# Designing a nanobody against a DUF2281 protein

The target is a bacterial DUF2281 domain-containing protein.

Target sequence: MTPIETEILTSLNELDAMVRSIATADPKPDLLLMFSRLDQLTAQLPPTSDASLMHYMHKKSYEKARLWLQGREAENQRGSCRH

Starting nanobody, numbered sequentially along the chain: QVQLVESGGGLVQAGGSLRLSCAASGRTLDIGVNGWFRQAPGKEREIVGAINSDDGSTYYADSVRGRVTISRDYAQNTVYLQMNSLKPEDTAVYYCAAMQWQWPLNEEMRYLFDYWGQGTQVTVSS

Co-folded model of the target and the binder:
Amino acid sequence: MTPIETEILTSLNELDAMVRSIATADPKPDLLLMFSRLDQLTAQLPPTSDASLMHYMHKKSYEKARLWLQGREAENQRGSCRH
Amino acid sequence: QVQLVESGGGLVQAGGSLRLSCAASGRTLDIGVNGWFRQAPGKEREIVGAINSDDGSTYYADSVRGRVTISRDYAQNTVYLQMNSLKPEDTAVYYCAAMQWQWPLNEEMRYLFDYWGQGTQVTVSS
């Protein structure tokens, strides 16, 4: 992974943790700061980056991006629907 | 700034159909999630369904059992909820909602939605 991809994965893991706790969190986490950081990181991706990663980050499909960066792209084939 | 305005609510007889519209401004429909929620008197707001812009995948609550369809009109920047075979228990205020990002859809996602409309009343008589 490139340095920028590592920063993206770190941020997406933090987002995952925020989401998993959001129903019980008090106060609710500040997702706007996270989205601003992810926008900045997306803009830093080289145009030579993997097409799937570029697509996921620009469409803000953040769980799919996280799974791709973890080598779990196969799980993205199911989309966001329940089974 | 994102604004969502619902329309198309009203009184309908059981077994009837109704289409709700949600006009969006300040965002495009090709990013994030668009959803429909409802709240009946004395009950908590619950998801009806949602659609991911990424791949067009949808989620529908079990309570609407194939009776609803979410669709989009990109030219009008509008999201629709088509409701068929309506029952008195579908009586509620229906809310359009949006989130500017995408995540796996589930029953608890109301906390993830950033933007909400004011709601439109749907009343189903027996």

Every structure and effect described here is computed rather than measured.

## CDR3 position 103 and the target's helices

Q: What does N52S/W103L do to the starting design, our first template?

A: Predicted binding is far weaker. The binder's W103 rests against target L15, D16, V19, Y62 and E63, while N52 in CDR2 has no lasting contact. The mutant cannot be placed reliably. Leucine may be too small for that broad patch, though neither swap is tested alone.

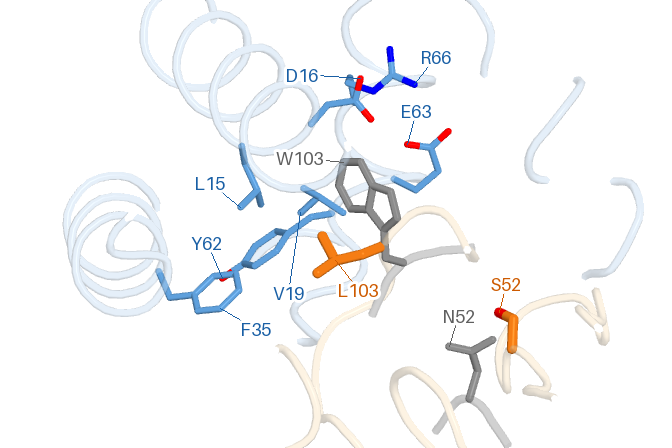
W103L of N52S/W103L near target L15, V19 and Y62, with old side chains gray, new ones orange and target residues blue. The close-ups each come from a single predicted structure, whose polar contacts are dashed; the description keeps to bonds found in a majority of the models.

Q: How does D54E/W103R/L112E fare?

A: Again, predicted binding is much weaker, with no trustworthy pose. In the template, D54 hydrogen-bonds to target S61, and L112 lies against target V19 and I22. Putting charges at 103 and 112 plausibly clashes with this largely hydrophobic surface.

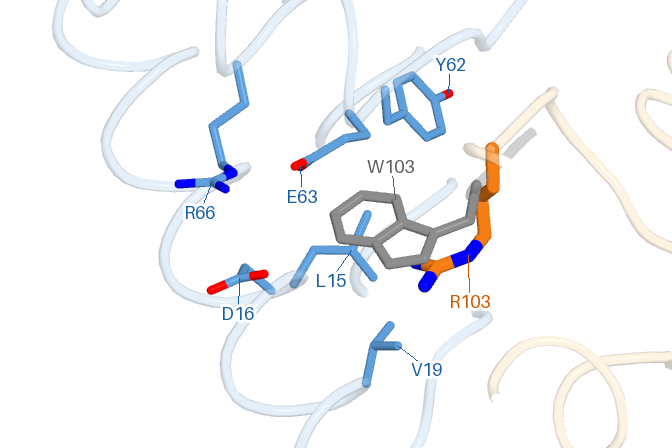
W103R, overlaid on the template's pose, near target D16, V19, Y62 and E63.

## CDR3 position 111 and target I22, A23 and K28

Q: What follows from N52F/E108P/Y111D?

A: Predicted binding weakens sharply, and the pose becomes uncertain. The template's Y111 covers target I22, A23 and K28, and E108 only grazes A23. Aspartate offers little nonpolar surface in place of the ring, and proline may also distort CDR3.

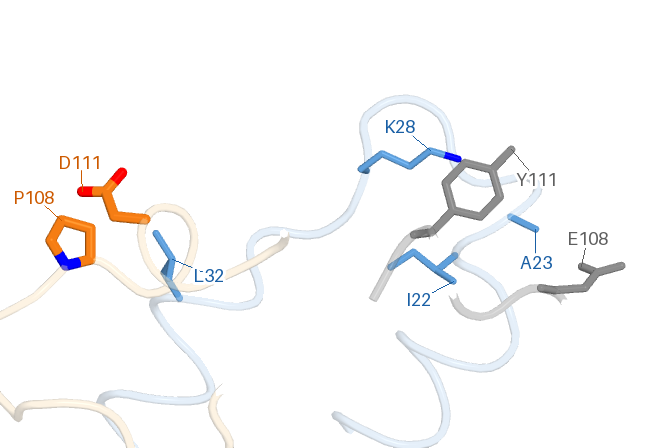
E108P/Y111D, overlaid on the template's pose, near target I22, A23 and K28.

Q: And D54Y/Y111F?

A: This mutant has far weaker predicted binding and no dependable placement. Phenylalanine keeps the ring at 111 and drops only its hydroxyl, while tyrosine replaces the small acid that bonds to target S61. Either change could be responsible.

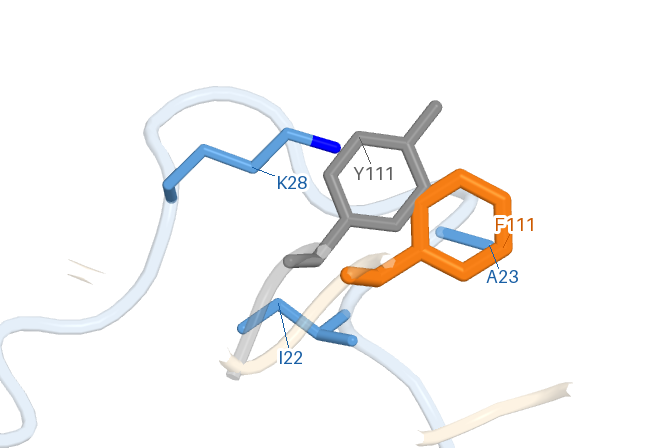
Y111F beside target I22, A23 and K28.

Q: What happens with T58A/Y59M/Y111N?

A: Binding is predicted to be weaker. Binder positions 58 and 59 in CDR2 make no stable contact before or after. N111 still touches target I22 but loses A23 and K28, suggesting that it takes a larger side chain to span all three.

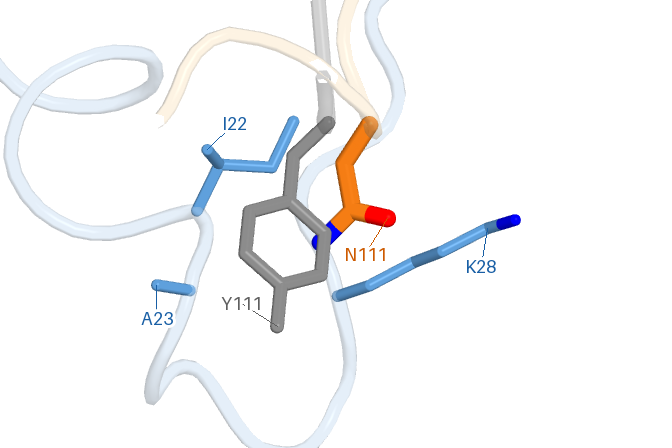
Y111N beside target I22, A23 and K28.

## CDR3 positions 100 to 105

Q: Where does D55G/W101F/W103Q leave the design?

A: Predicted binding is about unchanged, and the template stays. G55 gives up the salt bridge to target K64. F101 keeps W101's contacts with target V19, F35 and Y62 but loses L15, and Q103 merely brushes V19 and E63. The binder shifts, bringing its Q100 against target F35 and its Q102 against K60. These new contacts may offset the losses, so W103 appears replaceable in a different pose.

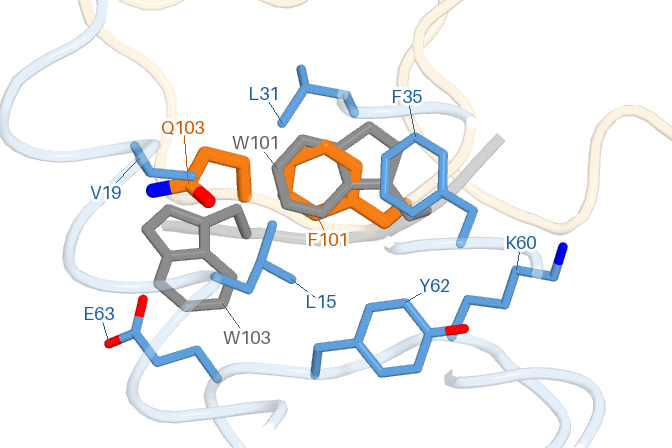
W101F/W103Q near target L15, V19, F35, Y62 and E63.

Q: What about G32T/L105D, in CDR1 and CDR3?

A: The result is much weaker predicted binding, without a reliable pose. Neither original residue holds a steady contact with the target, so contacts do not explain it. A change in loop shape is one possibility.

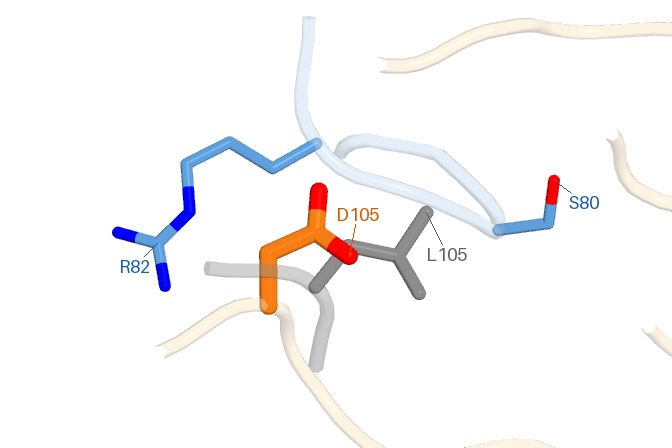
L105D near target S80 and R82.

Q: What does Q100R do alone?

A: It makes predicted binding weaker and leaves the placement in doubt. The binder's Q100 just reaches target K60, so a long, positive arginine may be repelled by that lysine or crowd the site.

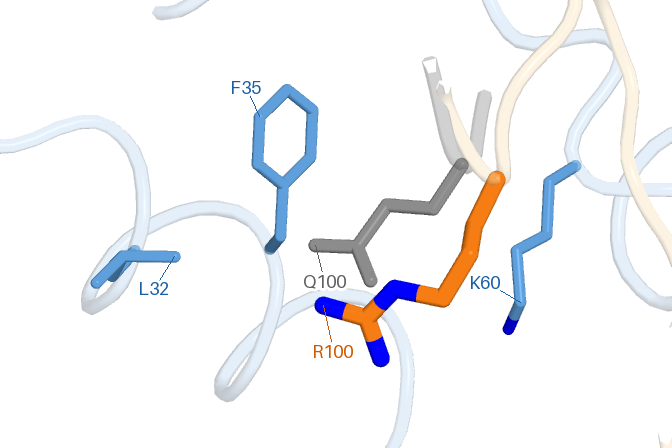
Q100R near target L32, F35 and K60.

## The aspartates of CDR1 and CDR2

Q: How does D30K/D54L/L112W turn out?

A: Predicted binding is far weaker, and no convincing pose emerges. The template's D30 forms a salt bridge with target K59, which lysine would turn into a repulsion. Leucine at 54 has no polar group for target S61, and tryptophan at 112 may be too bulky against V19 and I22.

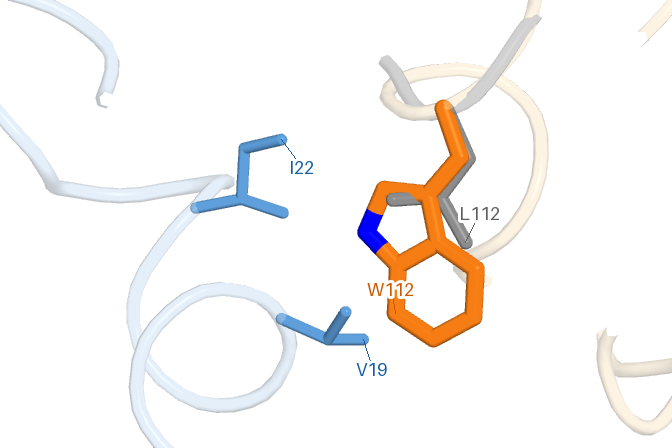
L112W, overlaid on the template's pose, beside target V19 and I22.

Q: What comes of D54N/D55L/L112F?

A: Weaker binding is predicted, with an uncertain pose. Both CDR2 charges go, including the one paired with target K64, and a ring replaces the leucine against V19 and I22. Since the D55G mutant loses that salt bridge and holds level, its loss may not be the whole explanation.

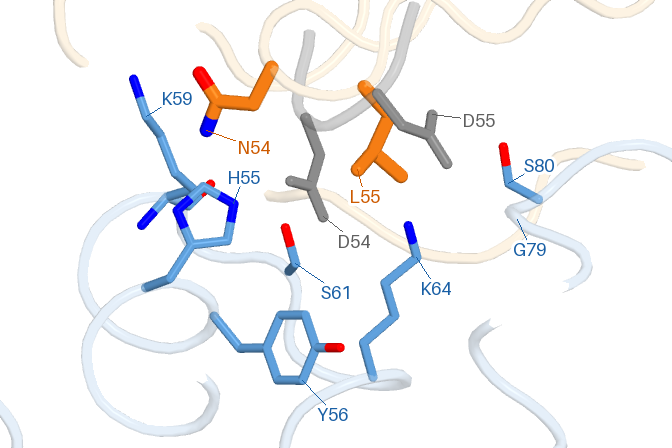
D54N/D55L, overlaid on the template's pose, near target K59, S61 and K64.

Q: And D55R/P104N?

A: Predicted binding becomes much weaker, and the binder cannot be firmly placed. Arginine puts a positive charge where D55 pairs with target K64. Asparagine replaces a proline that leans on target E63 and may stiffen CDR3 beside W103. Both are plausible costs.

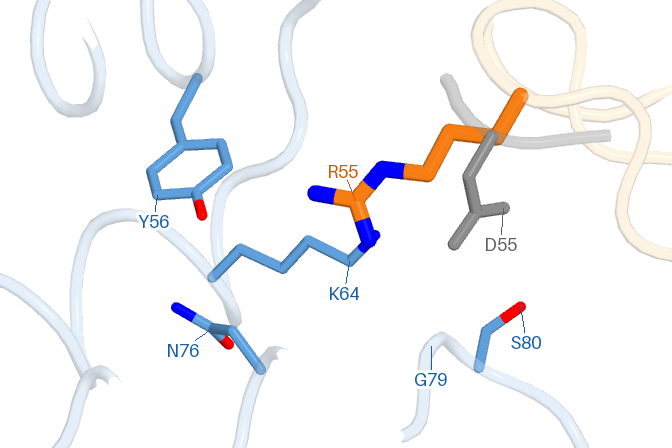
D55R, overlaid on the template's pose, near target Y56 and K64.

## CDR3 across the target's helices and loops

Q: What is the effect of Q100N/Y111W?

A: Predicted binding is stronger, and this mutant becomes the template. N100 skims target K60 as glutamine does, and W111 meets the same I22, A23 and K28 as tyrosine. The larger ring may cover that patch more fully, although the two swaps cannot be separated.

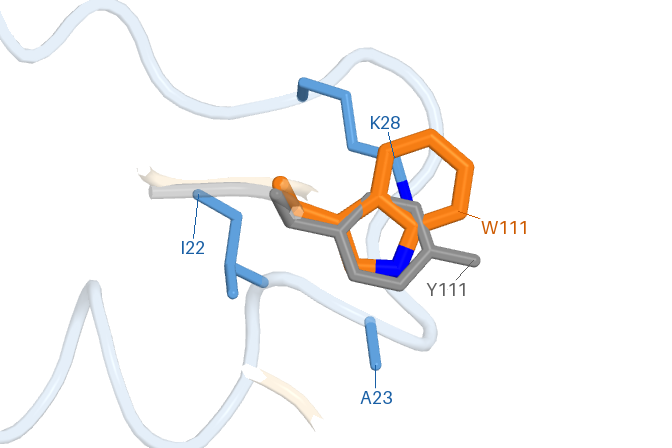
Y111W beside target I22, A23 and K28.

Q: How does G32A/Q102Y/N106G compare with that template?

A: It gives stronger predicted binding, so all three swaps are carried forward. The binder's Q102 hydrogen-bonds to target S61 and pairs its backbone with K60 and Y62. Y102 keeps only the K60 bond and lies against K59 and S61. A32 loses glycine's faint touch on K59, and position 106 has no steady contact either way.

Also lost are the binder's D30 salt bridge to target K59 and D54's links to target S61 and, in that template, K64. Aromatic packing may outweigh these polar bonds, but loop changes at 32 or 106 could contribute.

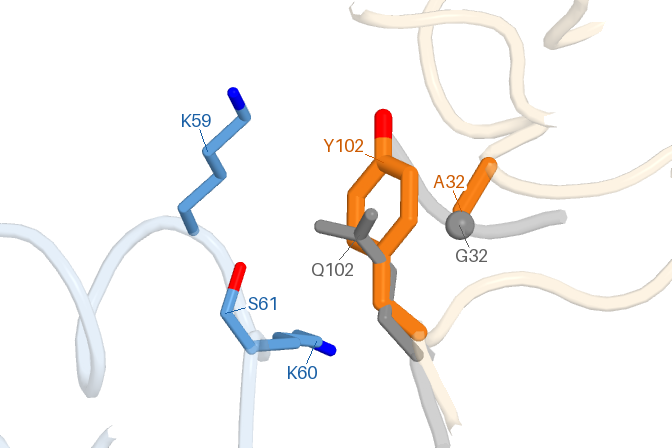
G32A/Q102Y near target K59, K60 and S61.

Q: What does W101V do alone?

A: Predicted binding is far weaker, with no credible pose. In the template, W101 nestles against target L15, F35 and Y62. Valine is hydrophobic too, but probably too short to fill the space. The earlier mutant with F101 holds level, which fits a need for a sizeable ring.

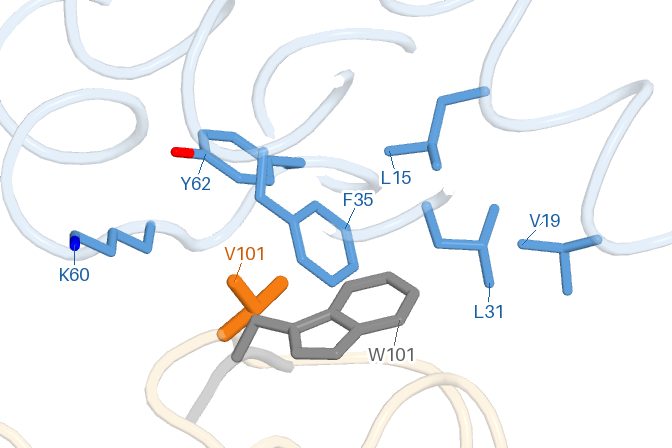
W101V near target L15, F35 and Y62.

## The flanks of CDR2 and CDR3

Q: What happens with S57Y in CDR2?

A: Binding is predicted to be stronger, and the swap joins the template. Neither serine nor tyrosine keeps a consistent contact with the target, so the contacts leave the gain unexplained.

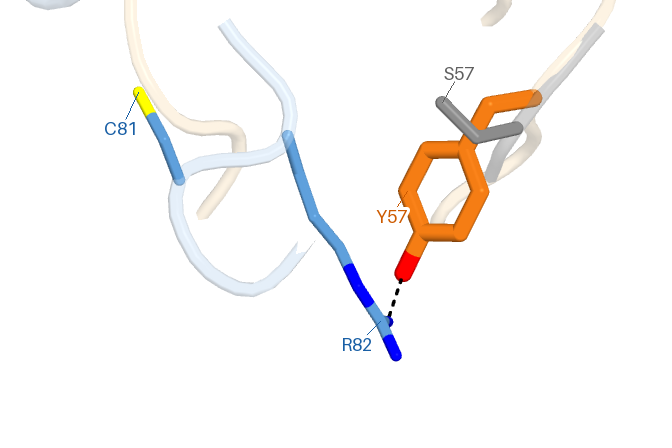
S57Y near target C81 and R82.

Q: And M109L in CDR3?

A: Predicted binding is weaker, so the template keeps methionine. Neither side chain steadily touches the target. The effect may be indirect, through the shape of CDR3.

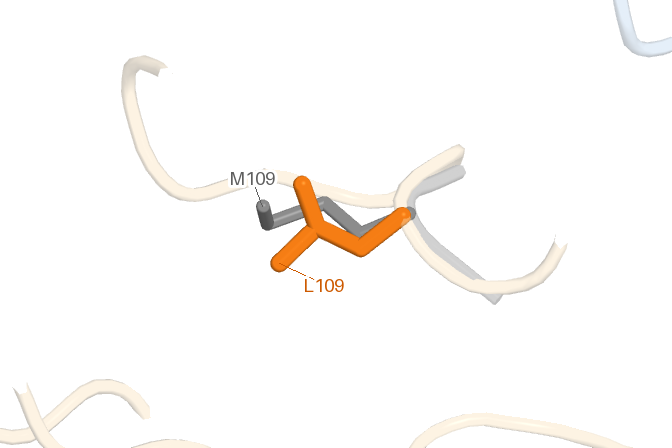
M109L, with no target residue close enough to be drawn.

## The interface as a whole

The best design carries G32A/S57Y/Q100N/Q102Y/N106G/Y111W. Its predicted binding is far stronger than the starting nanobody's, and its interface is modelled with confidence.

Its sequence: QVQLVESGGGLVQAGGSLRLSCAASGRTLDIAVNGWFRQAPGKEREIVGAINSDDGYTYYADSVRGRVTISRDYAQNTVYLQMNSLKPEDTAVYYCAAMNWYWPLGEEMRWLFDYWGQGTQVTVSS

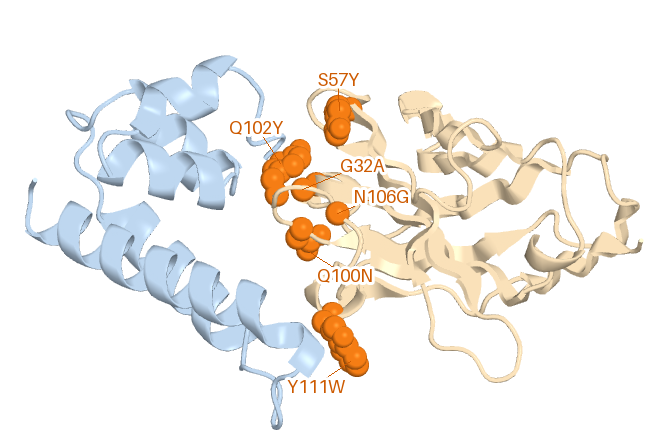
The final complex, with the target pale blue, the binder pale orange and the side chains that differ from the start as orange spheres.

The predictions favor a CDR3 that lays large rings on the target's helices. Binder W101 sits against target L15, F35 and Y62, and W103 against L15, D16, V19, Y62 and E63. W111 covers target I22, A23 and K28, with the aliphatic L112 on V19 and I22. Of these positions, 101 has the most direct evidence, from a single swap.

Along the target's loops, the favored design uses Y102 against K59, S61 and H83, with a backbone bond to K60. Binder P104 meets target E63 and H83, and N52 also touches H83. An acid at binder position 54 pairs with target K59 and hydrogen-bonds to H83. Tyrosine at 57 and methionine at 109 are preferred despite lacking steady contacts.

The predictions argue against valine at 101 and arginine at 100. Less firmly, because the swaps come in groups, they discourage charges at 103, 111 and 112, a small side chain at 111, rings at 112, and positive residues facing the target's lysines.